The target is a NUDIX domain-containing protein from Trebonia.

Target sequence: MAEPEYPERLAGRVIAIDPAGRVLLFFYDDMPPKGRHWSTPGGGAEDGEDSHTAARRELLEETGWADVPVPPREVHAESNVQWANLRGTPTLCLQHDHYFVGRVPEEERPLGAVAAMHVSDGIADHRWWTLEELDATTEDVYPRGLPDLLRRL

Starting minibinder sequence: SGMSPATKIDMIKMSLKGLAQLLKDLKDLLEDIADNGGDDDDRDRHRKDLERIIKYMAKHIGIIAEALA

Co-folded model of the target and the binder:
Amino acid sequence: MAEPEYPERLAGRVIAIDPAGRVLLFFYDDMPPKGRHWSTPGGGAEDGEDSHTAARRELLEETGWADVPVPPREVHAESNVQWANLRGTPTLCLQHDHYFVGRVPEEERPLGAVAAMHVSDGIADHRWWTLEELDATTEDVYPRGLPDLLRRL
Amino acid sequence: SGMSPATKIDMIKMSLKGLAQLLKDLKDLLEDIADNGGDDDDRDRHRKDLERIIKYMAKHIGIIAEALA
Repeated sequence: MAEPEYPERLAGRVIAIDPAGRVLLFFYDDMPPKGRHWSTPGGGAEDGEDSHTAARRELLEETGWADVPVPPREVHAESNVQWANLRGTPTLCLQHDHYFVGRVPEEERPLGAVAAMHVSDGIADHRWWTLEELDATTEDVYPRGLPDLLRRL
Repeated sequence: SGMSPATKIDMIKMSLKGLAQLLKDLKDLLEDIADNGGDDDDRDRHRKDLERIIKYMAKHIGIIAEALA
């Protein structure tokens, strides 16, 4: 059977965890069906960049934090067919998201001066989520299974 | 390389799923208008929600039309 062919994107993401165990998520309003959802800081790798390097770069760009260590140990990966956020004609891609952990030293650490980057990346809001809130929410959250993943960290 | 027939079909299916979600959003918006209309903030929010729905519906219709051409 012939299978669909998609351009592939590699992506790196950071589960940013504060001292109370809250996780930082960003709010997106992507083209449906993915639509409105929460996801970790992160994004696509640039040419020649591996997923860990992309995760660290995207964390800096999207939070303004230059001093949060992100060890190279991948804790999760998932792949999704999704619309690429491109100017002009939208394109489906196969995105491979690789997840890393960044432990932040302050509770609910404020973001730096990132408003322009958030507009550029389509980030409409941010929120620190407790594990209890993640368990209870009916909103779409990525990665799938984030509460169970947090319990194993 | 050109887009395969299997990829075109999958793009149409994905756009149909997007349109189905947008129709549900429109239904929810109409219910919200019926329940919570009245002040300037409500009307402004409802207008912005409608504009979002129409924008994305138009994009999906365009994707389907191009894939069928």

All structures here are modelled, and all effects on binding are predicted from them rather than measured.

Round 1 makes Ala6Leu in the binder's first helix, and the predicted stability of the complex is essentially unchanged. Alanine rests against target Pro4, while leucine reaches target Ala2 and Glu3 instead, apparently an even trade. The starting design remains the parent sequence, the best so far, on which new mutations are made.

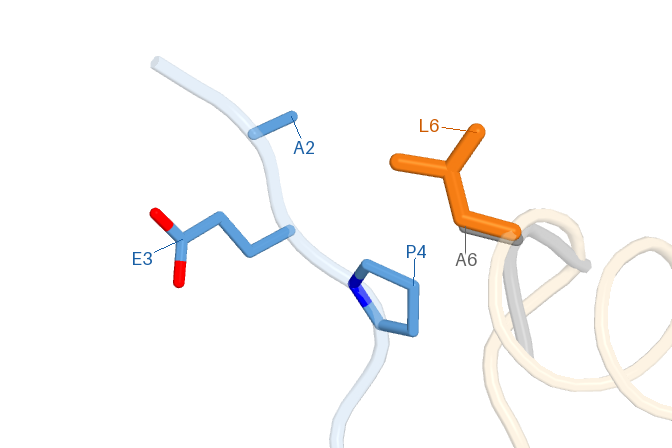
Ala6Leu beside target Ala2, Glu3 and Pro4, with the old side chain gray, the new one orange and target residues blue. In every panel, a dashed line is a polar contact in that particular model; a bond that most other predictions lack is treated as absent in the text.

Round 2 pairs Thr7Gln in helix 1 with His60Tyr in helix 2 and is predicted to destabilize the complex greatly. In the parent sequence, Thr7 hydrogen-bonds to the backbone of target Glu5, while His60 lies against target Met31 and Trp83 and bonds to the Pro32 backbone. The variant cannot be placed reliably, so its contacts are unknown.

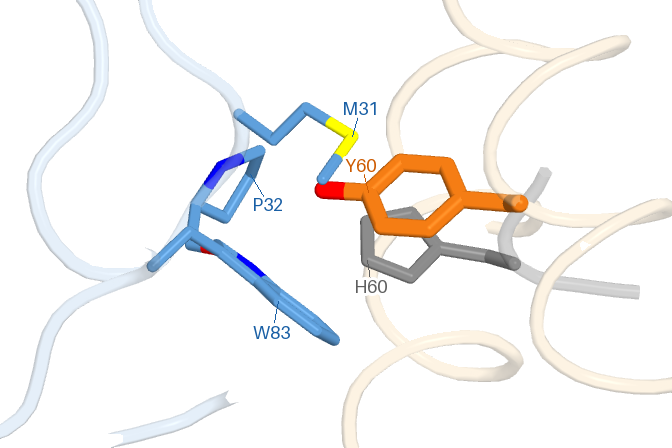
His60Tyr with target Met31, Pro32 and Trp83.

In round 3, Gly18Phe and Tyr56Lys bring a large predicted destabilization. Binder Gly18 only grazes target Pro32 and Pro33, whereas Tyr56 contacts target Met31 and Pro32 and hydrogen-bonds to the Asp29 backbone. No dependable binding mode emerges. Phenylalanine may crowd the target loop, or lysine may replace the ring poorly.

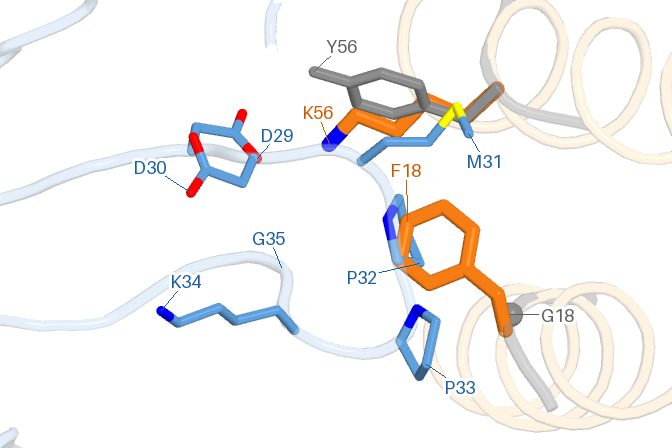
Tyr56Lys and Gly18Phe, overlaid on the parent pose along target Asp29 to Gly35.

Round 4 combines Gln21Glu with His60Tyr, which is predicted to destabilize the complex. Binder Gln21 only brushes target Pro32, and the variant's placement is uncertain. Both variants carrying Tyr60 lose ground, suggesting that it fits poorly beside target Met31 and Trp83, though neither isolates it.

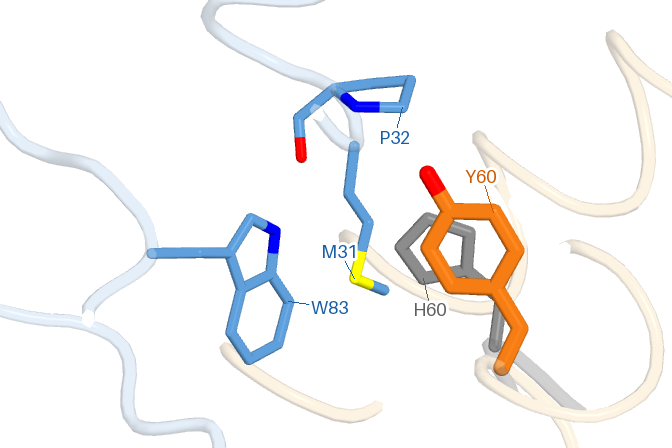
His60Tyr near target Met31, Pro32 and Trp83.

Ser15Val and Gln21Met, in round 5, are predicted to destabilize the complex severely. The original helix 1 residues make only glancing contact with target Trp83 and Pro32, respectively. The variant has no trustworthy pose, and these slight contacts do not explain the loss.

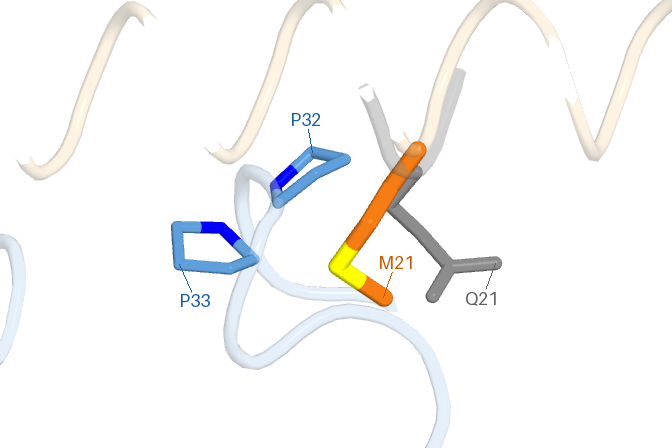
Gln21Met, overlaid on the parent pose beside target Pro32 and Pro33.

Round 6 introduces Arg52Tyr and Ile63Phe in helix 2, and predicted stability falls sharply. Binder Arg52 forms a salt bridge with target Asp29, despite the nearby positive charge of target Arg36, and Ile63 nestles against target Trp83 and Pro90. The new geometry is unresolved, but tyrosine cannot supply the charge, and phenylalanine may be too bulky.

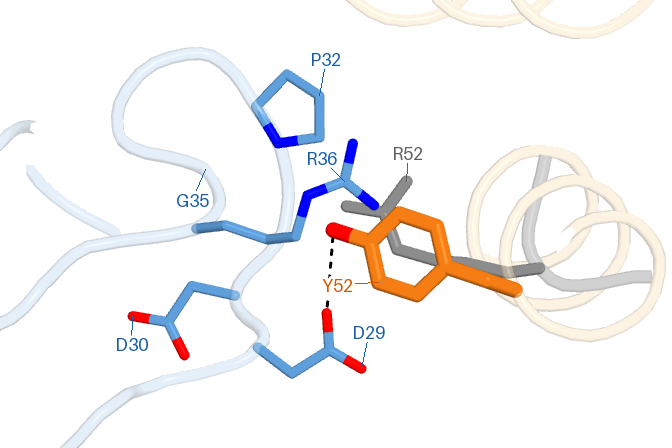
Arg52Tyr with target Asp29, Arg36 and nearby loop residues.

With Asp49Thr and Glu66Lys, round 7 is predicted to leave stability about the same. Threonine gives up the salt bridge from binder Asp49 to target Arg36, and binder position 66 makes no lasting contact either way. That bridge therefore seems dispensable. The starting design is still the parent sequence.

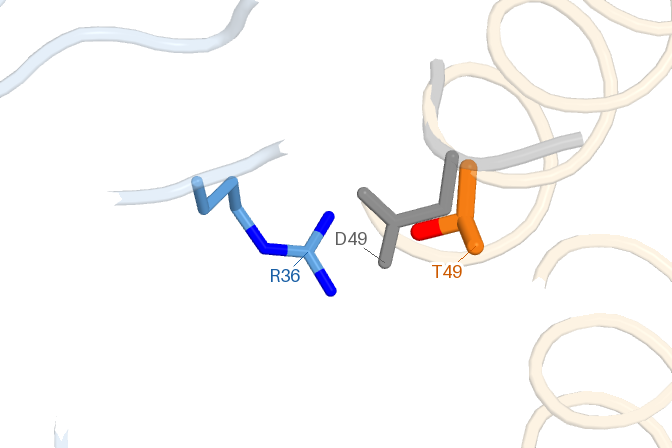
Asp49Thr beside target Arg36.

Round 8 makes Thr7Tyr alone and is predicted to stabilize the complex. Threonine's hydrogen bond to the backbone of target Glu5 gives way to a ring that contacts target Pro4, Tyr6, Pro7 and Leu92, with a new bond to the Leu92 backbone. The gain plausibly comes from filling the space between the target's N-terminal loop and a strand. This variant becomes the parent sequence.

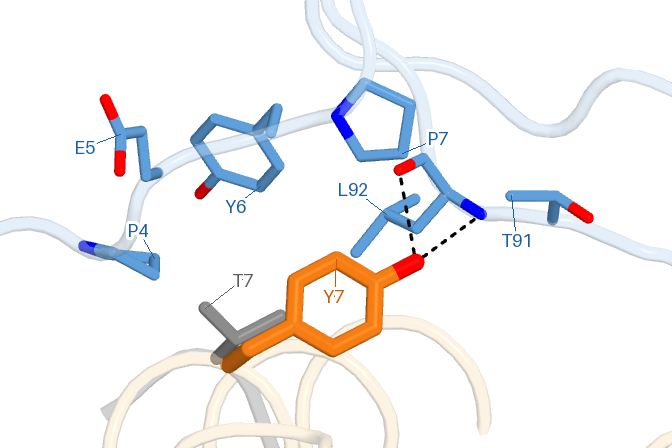
Thr7Tyr among target Pro4 to Pro7, Thr91 and Leu92.

Arg52Glu, in round 9, is predicted to destabilize the complex strongly. No reliable pose is found, but the mutation replaces the salt-bridge partner of target Asp29 with a like charge. Any attraction to target Arg36 apparently fails to compensate.

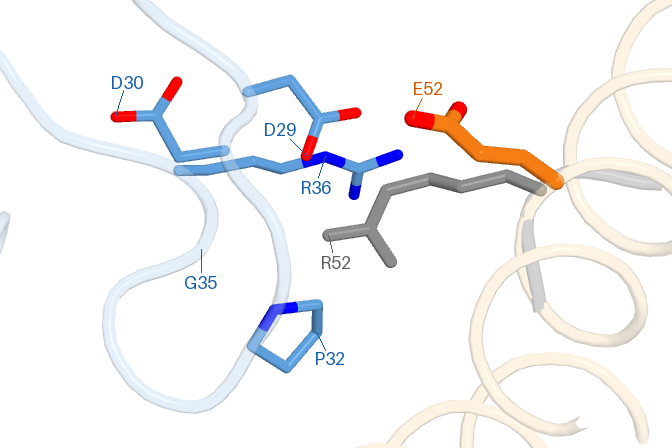
Arg52Glu, overlaid on the parent pose near target Asp29 and Arg36.

Round 10 joins Asp10Ala to Lys59Met, and the prediction is a more stable complex. Binder Asp10 touches target Pro4 and hydrogen-bonds to target Tyr6, whereas alanine simply rests on that tyrosine. Methionine keeps lysine's contact with target Met31, while binder Ile63 loses target Pro90. Removing charges from largely nonpolar surroundings may help, though neither mutation can be credited alone. Both enter the parent sequence.

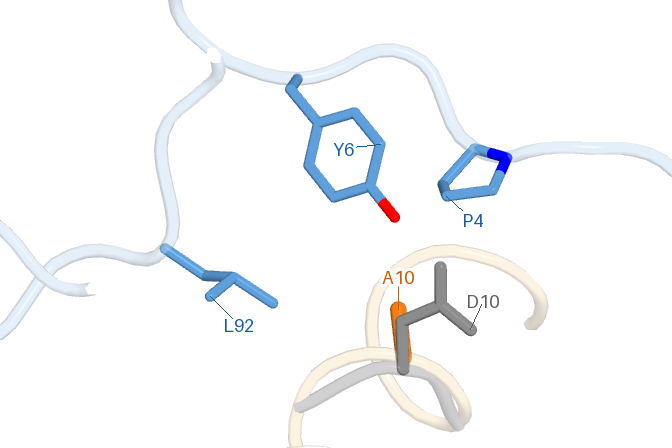
Asp10Ala with target Pro4, Tyr6 and Leu92.

In round 11, Tyr7Arg and His60Asn are predicted to destabilize the complex greatly. The binder sits differently: Arg7 loses the ring's contacts and approaches the like charge of target Arg87, while Asn60 leaves target Met31, Pro32 and Trp83 to hydrogen-bond with the Pro90 backbone. Losing packing on both helices probably undermines the original arrangement.

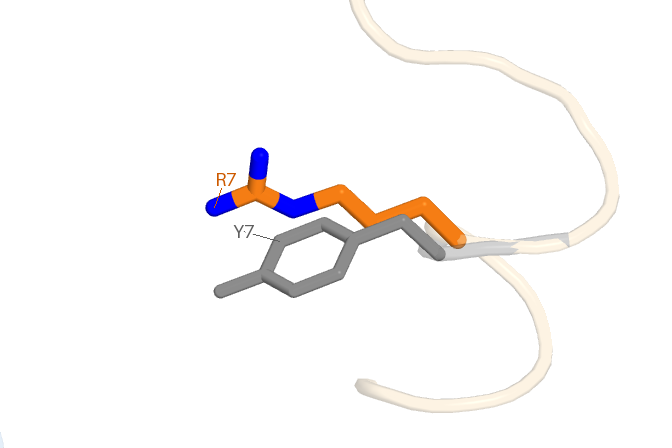
Tyr7Arg, with the parent binder overlaid on the new pose and no target residue close enough to draw.

Round 12 tests Lys17Arg with Ile63Trp, giving a steep drop in predicted stability. In the parent sequence, Lys17 leans on target Pro33 and Ile63 on target Met31 and Trp83. The variant cannot be positioned with confidence. Tryptophan may overfill the site, but its effect is not separable from arginine's.

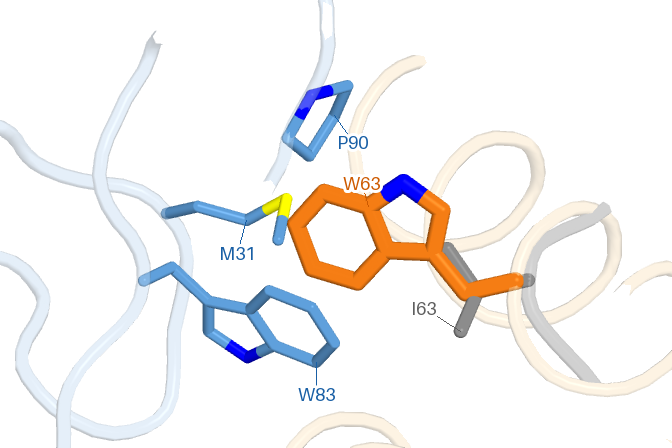
Ile63Trp, overlaid on the parent pose by target Met31, Trp83 and Pro90.

Tyr7Ile and Ile63Val follow in round 13 and are predicted to be heavily destabilizing. The new contacts are uncertain, but both side chains shrink. Isoleucine may not span target Pro4 and Leu92 as tyrosine does, and valine offers less surface to target Met31 and Trp83.

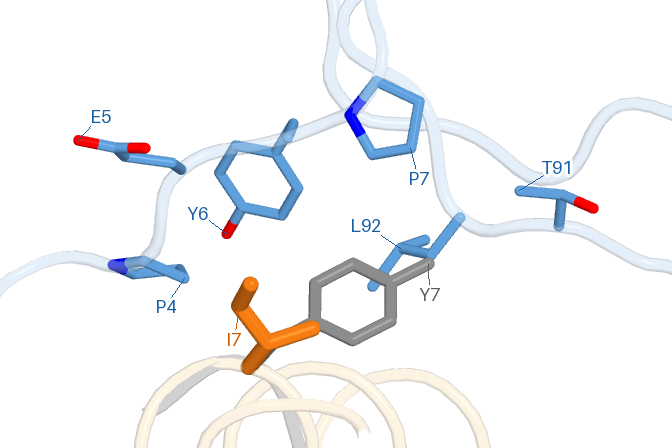
Tyr7Ile, overlaid on the parent pose among target Pro4 to Pro7, Thr91 and Leu92.

Round 14 makes only Ala10Leu, which is predicted to destabilize the complex severely. Alanine sits against target Tyr6, but leucine finds no consistent partner. A bulky hydrophobic side chain probably lacks room here and displaces the helix.

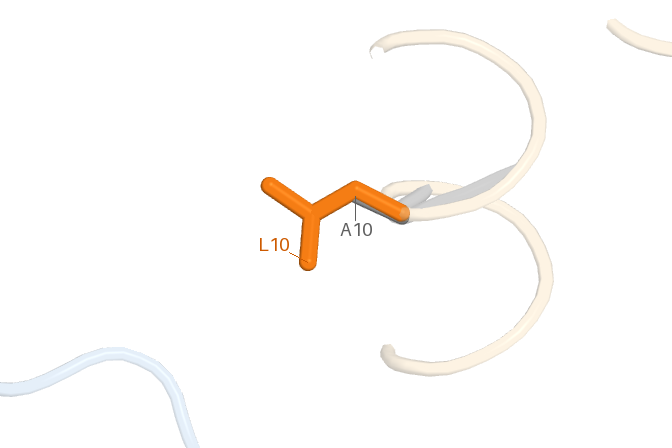
Ala10Leu, with the parent binder overlaid on the new pose and no target residue within drawing range.

In round 15, Tyr7Phe and His60Leu together are predicted to stabilize the complex. Phe7 retains target Pro4, Tyr6, Pro7 and Leu92, and Leu60 retains target Met31 and Trp83, although each gives up a hydrogen bond to the target backbone. Binder Met11, Met14 and Ile63 also gain target Thr91, Val81 and Pro90, respectively, suggesting a closer overall fit. Both mutations pass into the parent sequence.

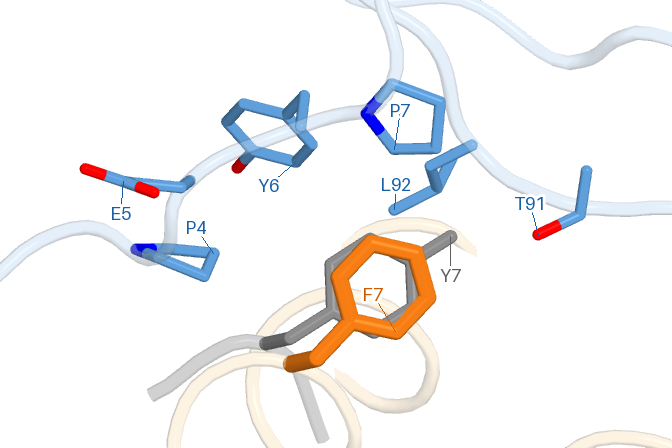
Tyr7Phe among target Pro4 to Pro7, Thr91 and Leu92.

Round 17 is preceded by no change to this parent: in round 16, Tyr56Phe and Ile63Val are predicted to destabilize the complex greatly. Phe56 keeps target Met31 but loses Asp30, Pro32 and the hydrogen bond to the Asp29 backbone. Val63 keeps target Trp83 and Pro90 but loses Met31. Binder Phe7, Ala10 and Met14 shed contacts too, so the missing hydroxyl, the shorter side chain or both may unseat the binder.

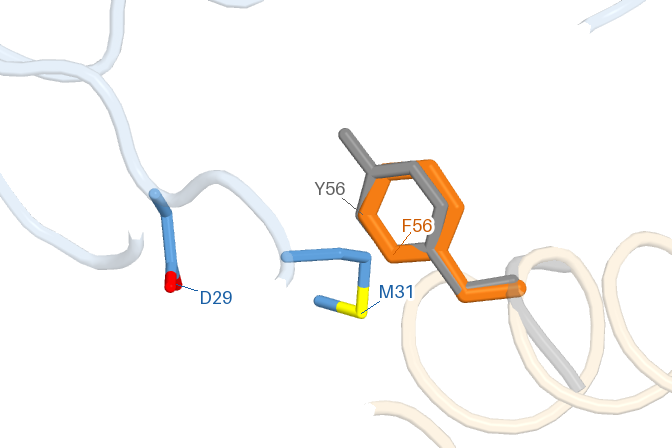
Tyr56Phe near target Asp29 and Met31, with the parent binder overlaid on the new pose.

Round 17 makes the reversion Leu60His, which is predicted to destabilize the complex. Histidine still meets target Met31 and Trp83 and regains its bond to the Pro32 backbone, while binder Tyr56 loses target Asp30. This comparison isolates position 60, where nonpolar fit appears to be worth more than the hydrogen bond. Leucine stays.

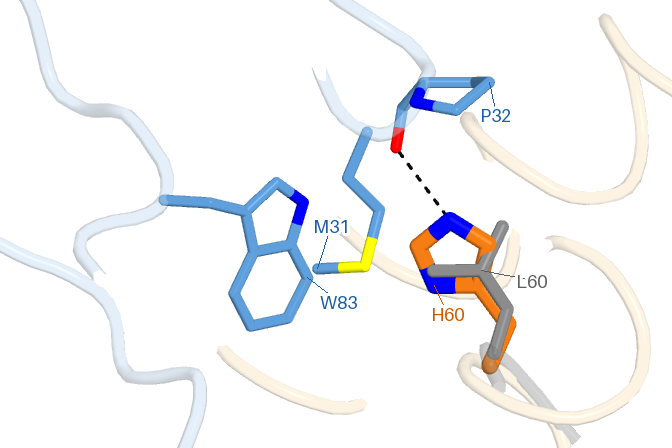
Leu60His with target Met31, Pro32 and Trp83.

The best design overall is the round 15 variant, which differs from the start by Thr7Phe, Asp10Ala, Lys59Met and His60Leu. Its interface is modelled with confidence, and its complex is predicted to be far more stable than the starting one.

Final sequence: SGMSPAFKIAMIKMSLKGLAQLLKDLKDLLEDIADNGGDDDDRDRHRKDLERIIKYMAMLIGIIAEALA

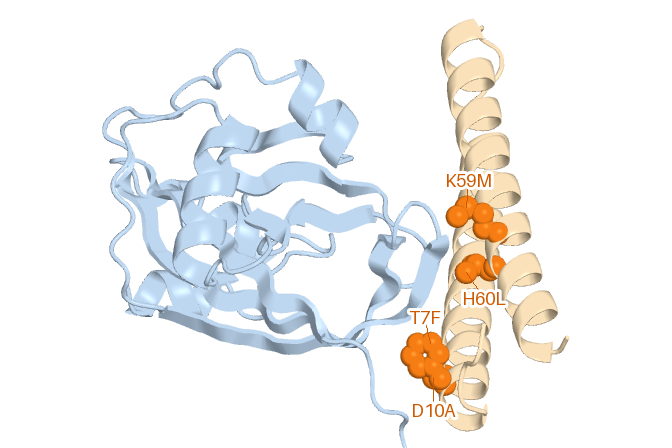
The whole final complex, with the target pale blue, the binder pale orange and side chains that differ from the start as orange spheres.

For this target, the predictions favor a mostly nonpolar binder face with closely matched side-chain sizes. On helix 1, they favor an aromatic ring at position 7, between the target's N-terminal loop and Leu92, and a small alanine at position 10 against target Tyr6. Binder Met11 and Met14 cover target Trp83 and Leu92, although neither is varied here.

On helix 2, they favor leucine at position 60, flanked by Met59 and Ile63, over the patch formed by target Met31, Trp83 and Pro90. The polar contacts that seem worth keeping both involve target Asp29: the salt bridge from binder Arg52 and, less certainly, the backbone hydrogen bond from binder Tyr56.

The clearest things to avoid in the binder are glutamate at 52, leucine at 10 and histidine at 60. Paired mutations also argue, more tentatively, against a nonaromatic residue at 7, tyrosine or asparagine at 60, replacing Tyr56, and making Ile63 larger or smaller.